Designing a minibinder against MobC, one trial at a time

The target is the plasmid mobilization relaxosome protein MobC from Pedobacter agri.

Target sequence: MRYRGRPPLVSGKRIKKIDVRFTEEEFDLILAMEKASGMKKADLIRKKVLSEGERMVIDSKLMMNNLDVIGLELSRAGNNINQLARYANILNQDGLLSGVLVDRLLLELRKYNKIKMNLERLMRKLIRLLGS

Starting binder: MKYEEAMERYLNNPDSKELFEEVREEAREAAGEYFTEEGVEDGVADIDRAYEAGDVKQVENSLSITLEVLQAAEKKRQ

The predicted pose of the binder on its target:
């Protein structure tokens, strides 16, 4: 059932069919998507066609760009933390470590944890959307 | 030459290897006021590592942290 005016399914047996013809090139694309996704052709077609009624569509290019930005920010924050930690150790040994520098290090640690939490949230969303 | 001035010149023209080498040496000289030879070389290695990463933002971050460290060390010593 759910063709026009899709009701919630209590007994959602799939009893309607549509015959569709593809060119050789179109069918090869479907085969490639089947292989890449691990989904049967019927399941793949239902998912793609019916997903326009869902609120979320994955733009894989935008998602990959977001992951790249987050990865770069994590790398930069990690390098800052490492440098500050090295200087804090050196200054502490010479009695020059200040509360200002400790606060600066703690700020970087908080930034790193926030970015990491955002990445974890994005990854969970991606996994849920892709593995449904 | 003041480390902060060298840093500003480099950041205004980050493609210049010559300006990077200038700020690197000013960092070494300024750090020598507060740290042992080992500490100075560790700090310079952090700057070099940032430069070798090929990311101008990492170099900017490393140089800015170095400035903050030098300023904090001078304030604490006085």
């Amino acid at each position: 059932m759910r063709y026009r005016g899709r009701p919630p399914l209590v007994s959602g047996k799939r009893i309607k069919k549509i015959d569709v013809r593809f060119t050789e090139e179109e069918f090869d694309l479907i085969l490639a998507m089947e292989k890449a996704s691990g989904m049967k052709k019927a399941d793949l077609i239902r998912k793609k066609v019916l997903s326009e009624g869902e609120r979320m569509v994955i733009d894989s290019k935008l998602m990959m760009n977001n992951l790249d930005v987050i990865g770069l920010e994590l790398s930069r924050a990690g390098n800052n933390i490492n440098q500050l930690a090295r200087y804090a150790n050196i200054l502490n040994q010479d009695g020059l470590l200040s509360g200002v520098l400790v606060d600066r290090l703690l700020l970087e640690l908080r930034k790193y944890n926030k970015i990491k939490m955002n990445l974890e949230r994005l990854m969970r969303k991606l996994i849920r959307l892709l593995g449904s | 030459m003041k480390y902060e001035e060298a840093m500003e010149r480099y950041l205004n023209n980050p493609d210049s290897k010559e300006l990077f080498e200038e700020v690197r040496e000013e960092a070494r000289e300024a750090a020598g006021e507060y740290f042992t030879e080992e500490g100075v070389e560790d700090g310079v290695a952090d700057i070099d590592r940032a430069y070798e990463a090929g990311d101008v933002k990492q170099v900017e971050n490393s140089l800015s942290i170095t400035l903050e460290v030098l300023q904090a060390a001078e304030k604490k010593r006085q």

Every structure and binding outcome here is a prediction, with no experimental measurement behind it.

The first trial combines Tyr34Lys and Asp55Ala in the binder, and computed binding goes down sharply. Tyr34, in the second helix, only grazes the target's Asp94 and Leu96, while Asp55, in a loop, forms a salt bridge with the target's Arg76. Alanine cannot supply that negative charge, which may explain the drop, but the variant has no reliable pose and either mutation could be responsible.

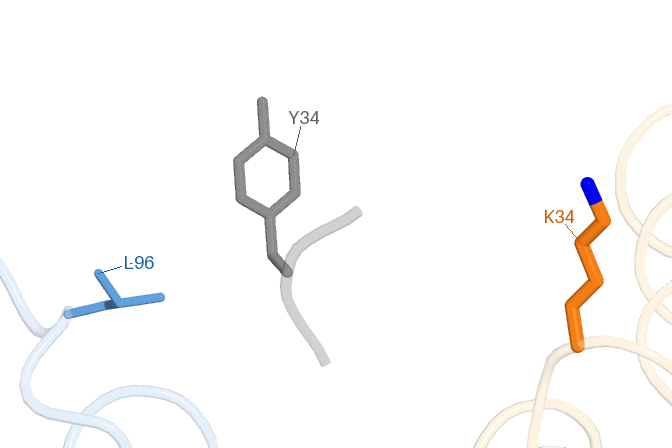
Tyr34Lys overlaid on the parent's pose near target Leu96, with the old side chain in gray, the new one in orange and the target's residues in blue. Dashes in these pictures mark polar contacts in a single prediction; a bond that most other predictions lack is treated as absent in the text.

The second trial pairs Glu68Gln with Ala73Lys, both in the binder's fourth helix. By the model, this variant is far less likely to bind, and its position on the target is uncertain. Glutamine removes the charge that Glu68 pairs with the target's Arg104. Lysine brings a long, charged side chain to where Ala73 brushes the target's Leu91 and Leu96. Both are plausible costs.

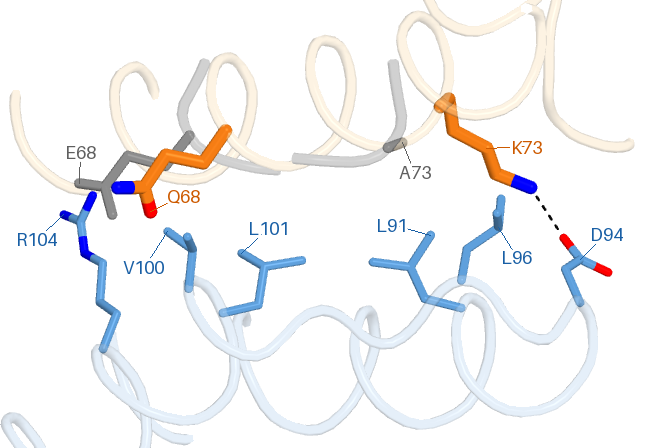
Glu68Gln and Ala73Lys beside target Leu91, Leu96 and Arg104.

Next come Gly43Ala and Val69Leu, which together are much inferior by the score. Gly43, in the third helix, lies just within reach of the target's Tyr87, and Val69 packs against the same ring from the fourth helix. Enlarging both may crowd the tyrosine, although no dependable pose emerges to show it.

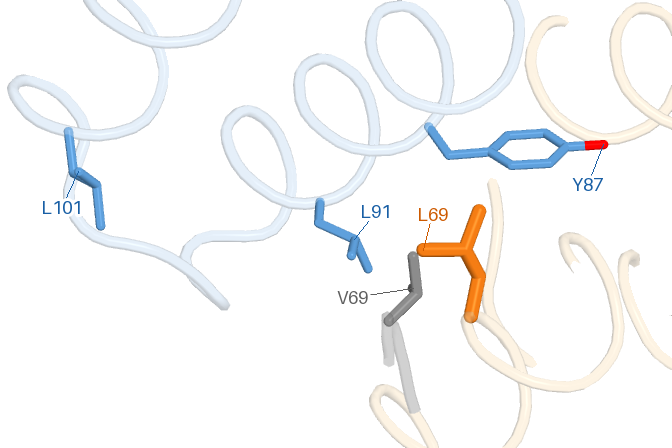
Val69Leu with target Tyr87, Leu91 and Leu101.

Ser62Leu, tried alone, sends computed binding steeply down. Ser62 sits in the fourth helix and hydrogen bonds to the target's Gln83 through both its backbone and its side chain. The model cannot place the variant with confidence, but such a close approach suggests that there is too little room for leucine.

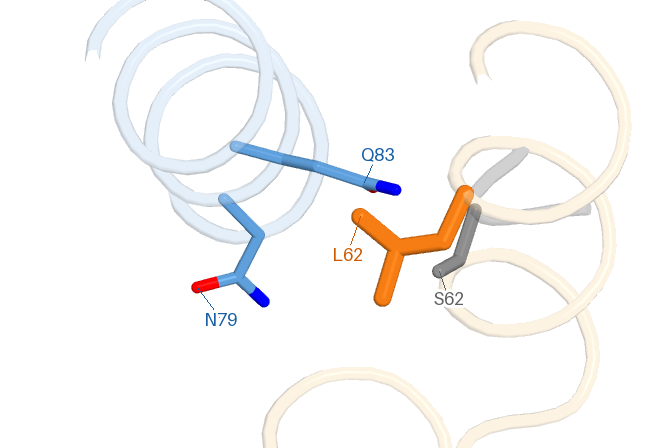
Ser62Leu overlaid on the parent's pose, beside target Asn79 and Gln83.

With Val69Met, the binder is again much less likely to bind, by the model, and has no settled pose. Methionine is hydrophobic like valine, but longer and more flexible. Taken with the earlier Val69Leu variant, this suggests that the space beside the target's Tyr87 suits a compact side chain.

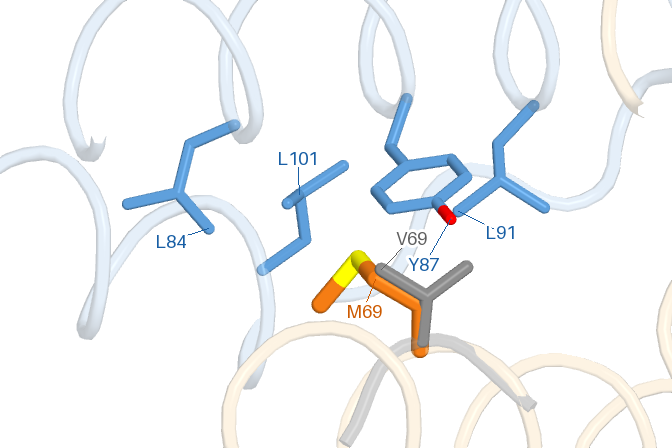
Val69Met among target Leu84, Tyr87, Leu91 and Leu101.

The sixth trial is Asp42Met, and computed binding goes up. Asp42, in the third helix, has no lasting contact with the target, whereas methionine packs against the target's Arg86 and Ile90. A flexible, nonpolar side chain suits both isoleucine and the hydrocarbon stem of arginine, so the added packing probably explains the gain. This variant becomes the parent sequence.

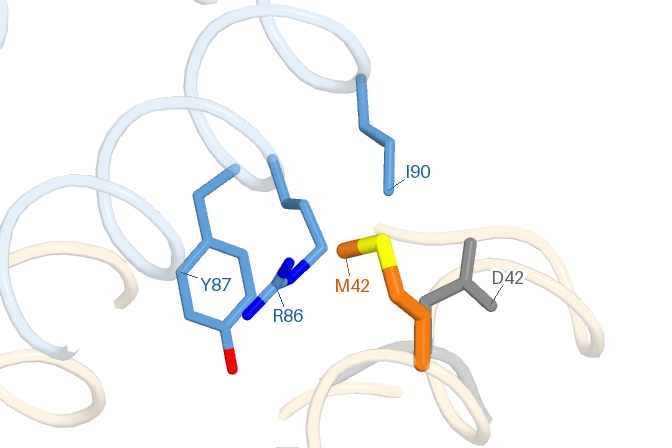
Asp42Met with target Arg86, Tyr87 and Ile90.

Gly39Ala, one turn earlier in the same helix, is far inferior by the score. Gly39 makes only glancing contact with the target's Ile90, and the alanine variant cannot be positioned reliably. The contacts do not explain why one methyl group costs so much.

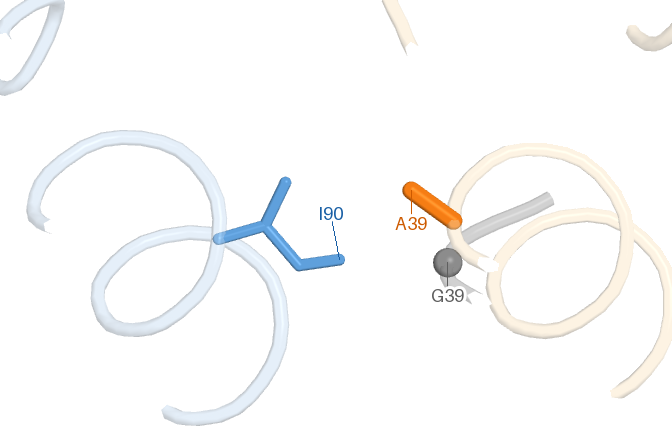
Gly39Ala next to target Ile90.

The eighth trial joins Gly39Ala with Ala73Val, and the model finds this pair more likely to bind than the parent sequence. Ala39 still only skims Ile90, but Val73 packs against the target's Leu91, which alanine hardly reached. The binder's Val69 also gains contact with Leu101. Elsewhere, its Gln58 switches hydrogen bond partners from Asn79 to Asn80, and its Met42 loses Ile90.

Only Val73 separates this variant from the previous one, so it accounts for the recovery when Ala39 is present, probably by fitting the leucine surface better. Both mutations are carried forward.

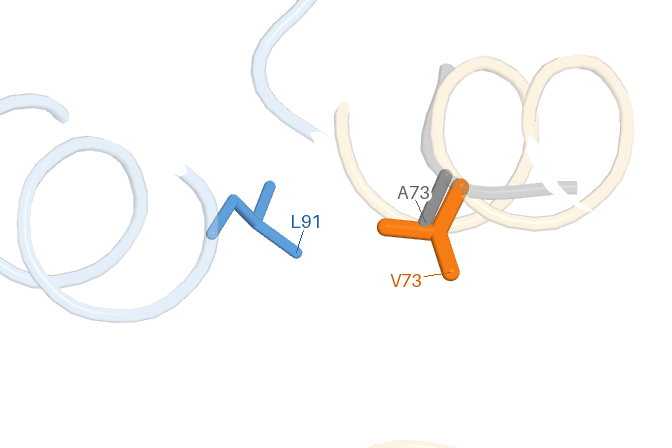
Ala73Val against target Leu91.

Phe35Leu, Ser62Ala and Gln71Glu arrive together, and computed binding rises. In its loop, Phe35 packs on the target's Tyr87, Ile90 and Leu91, while the smaller Leu35 only brushes Tyr87 and Leu91. Ala62 gives up serine's side-chain hydrogen bond to Gln83 but keeps the backbone one. Position 71, in the fourth helix, has no steady target contact before or after.

Around these mutations, the binder's Ala39 now packs on Ile90, and its Met42 on Tyr87 and Ile90, although Gln58 and Glu68 lose some contacts. A smaller residue at 35 may let the third helix settle closer, but no single mutation can take the credit. All three enter the parent sequence.

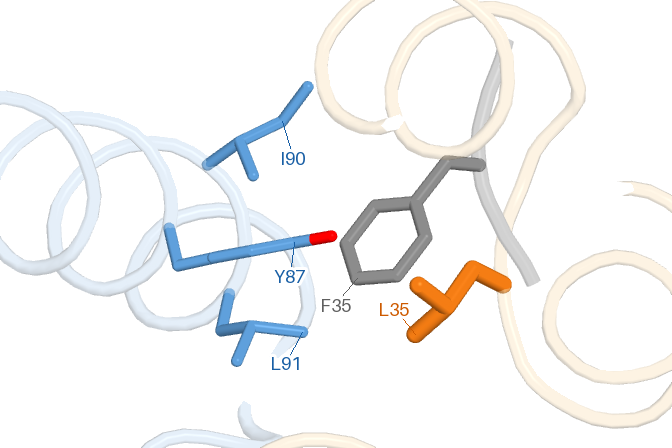
Phe35Leu with target Tyr87, Ile90 and Leu91.

The tenth trial, Ala39Lys with Asp55Ser, is inferior by the score. Lys39 keeps the packing on Ile90, hydrogen bonds to the target's Gln93 and forms a salt bridge with its Asp94. However, Ser55 loses the salt bridge to Arg76, the binder's Met42 comes away from Arg86 and Tyr87, and its Gln58 lacks the parent's hydrogen bond to Asn79. The new polar contacts apparently do not make up for these losses.

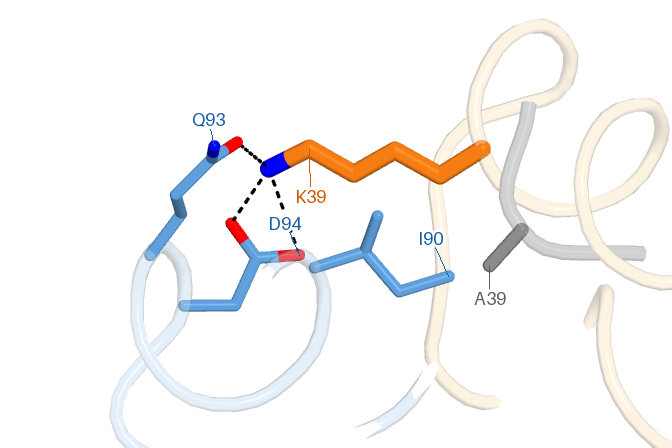
Ala39Lys with target Ile90, Gln93 and Asp94.

Combining Thr36Ala, Ala45Gly and Lys57Glu makes computed binding fall a long way, leaving no trustworthy pose. Thr36 is a loop residue that grazes the target's Asp94. Ala45 has no steady target contact, but glycine could loosen the third helix. Lys57, in the fourth helix, packs against the target's Arg76. Glutamate might seem a natural partner for arginine, yet any benefit is invisible in this combination.

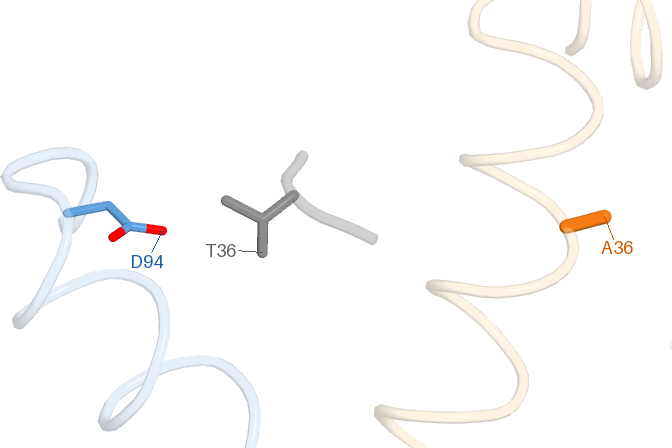
Thr36Ala overlaid on the parent's pose, near target Asp94.

Ala72Asp, Lys76Arg and Arg77Lys, near the end of the fourth helix, leave computed binding essentially unchanged. Ala72 only brushes the target's Ser98 and Val100, whereas Asp72 hydrogen bonds to Ser98. Arg76 of the binder trades lysine's packing on Leu96 for hydrogen bonds to the backbone of Leu96 and Leu97, plus packing on Ser98. Lys77 rests on Leu96 more firmly than arginine did, but the binder's Val73 loses that contact.

Hydrogen bonds on an exposed loop compete with water, which may be why they add so little. The parent sequence stays as it is.

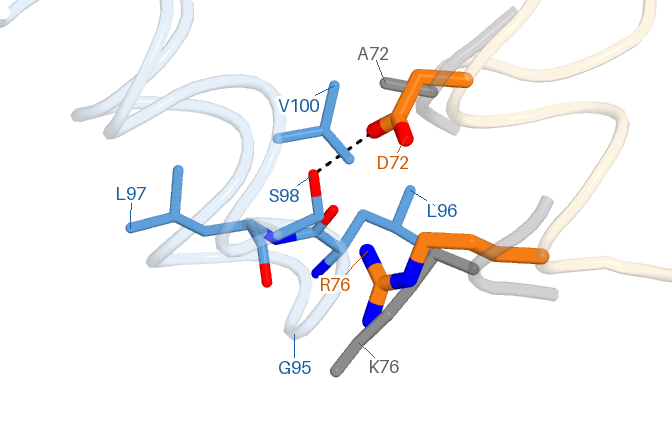
Lys76Arg and Ala72Asp beside target Leu96, Leu97, Ser98 and Val100.

The thirteenth trial makes two conservative mutations, Asp46Glu and Ile65Leu, and the result is far less likely to bind, by the model. In the third helix, Glu46 retains aspartate's packing on the target's Gln83 and its salt bridge with Arg86. In the fourth, Leu65 still contacts Asn80, Gln83 and Leu84, but misses Tyr87, which isoleucine reaches. The branching of isoleucine may matter here, though the longer acid could also carry a cost.

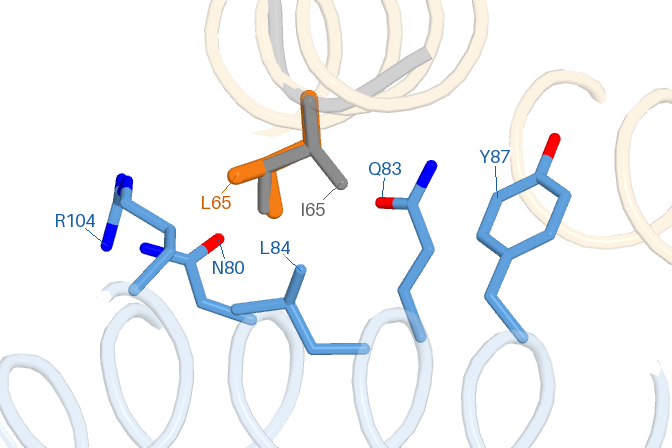
Ile65Leu with target Asn80, Gln83, Leu84 and Tyr87.

Thr66Ala on its own is greatly inferior by the score. Thr66 hydrogen bonds to the target's Gln83 in the starting design, but in the current parent it only grazes Gln83 and Tyr87, as does alanine. The losses appear elsewhere along the fourth helix, where Gln58 lets go of the target's Asn79, Asn61 of Asn80, and Val73 of Leu96. Threonine may therefore help seat the whole helix.

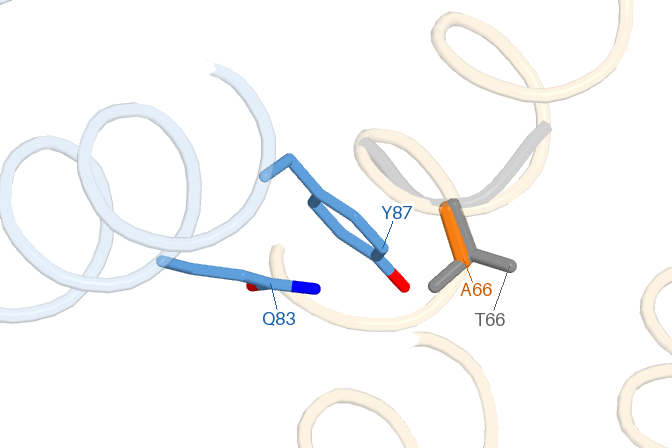
Thr66Ala near target Gln83 and Tyr87.

With Ala39Tyr, Lys57Asp and Glu68Leu, computed binding drops heavily. Tyr39 packs on the target's Ile90 as alanine does, but the neighboring Met42 loses Tyr87 and Ile90, perhaps displaced by the ring. The short Asp57 hardly reaches Arg76, though the binder's Gln58 now packs there. Leu68 touches the target's Arg104 but cannot replace the salt bridge, and the binder's Val73 loses Leu96. The blame cannot be assigned to any one mutation.

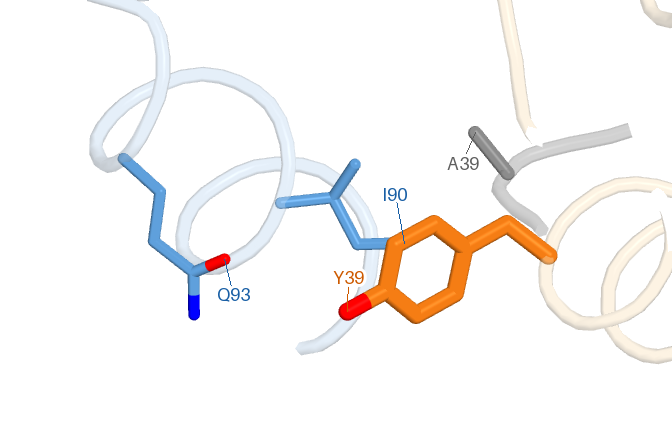
Ala39Tyr with target Ile90 and Gln93.

The sixteenth trial brings Gln58Val, Ala62Ile and Ala72Met into the fourth helix. The model rates this variant far less likely to bind and finds no convincing pose. Valine cannot make Gln58's side-chain hydrogen bond to the target's Asn79, and methionine adds bulk where Ala72 skims Ser98 and Val100. Isoleucine may crowd the backbone hydrogen bond from position 62 to Gln83, echoing the Ser62Leu trial.

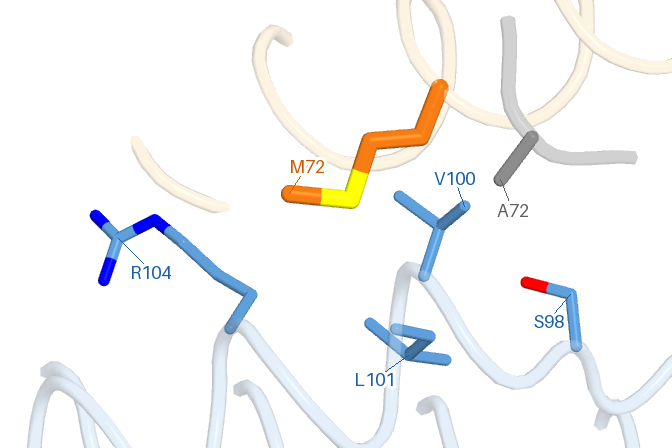
Ala72Met with target Ser98, Val100, Leu101 and Arg104.

The best design overall comes from the ninth trial and carries Phe35Leu, Gly39Ala, Asp42Met, Ser62Ala, Gln71Glu and Ala73Val. By the model, it is far more likely to bind than the starting design, and its interface is predicted with confidence.

Final binder: MKYEEAMERYLNNPDSKELFEEVREEAREAAGEYLTEEAVEMGVADIDRAYEAGDVKQVENALSITLEVLEAVEKKRQ

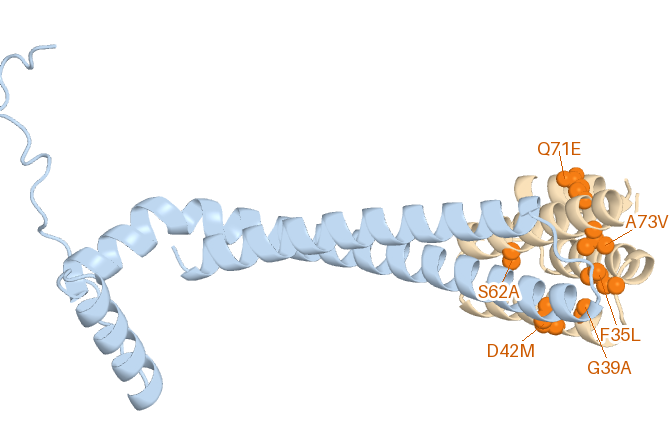
The final complex, with the target in pale blue, the binder in pale orange and the side chains that differ from the start as orange spheres.

Against MobC, the predictions favor well-fitted nonpolar side chains on the binder's third and fourth helices. Met42 covers the target's Arg86, Tyr87 and Ile90, while the branched Ile65 and Val69 meet Tyr87 and Val73 rests on Leu91 and Leu96. Position 62 does best with a small residue next to Gln83, and position 66 with its threonine. Alanine at 39 packs on Ile90, but is favored only in designs that also have Val73.

Around this core, the favored design keeps acids at 46, 55 and 68, facing the target's Arg86, Arg76 and Arg104. It also keeps Lys57 against Arg76 and the amides of Gln58 and Asn61 against Asn79 and Asn80, though the trials never test these residues singly.

The predictions argue against bulk at 62, longer side chains at 69 and trimming 66 to alanine. With less certainty, they also discourage large residues at 39 and removing the acid at 55 or 68. Extra hydrogen bonds at the rim bring no net computed gain in the combinations tried, so the model favors preserving the close fit around the target's Gln83, Tyr87, Ile90 and Leu91.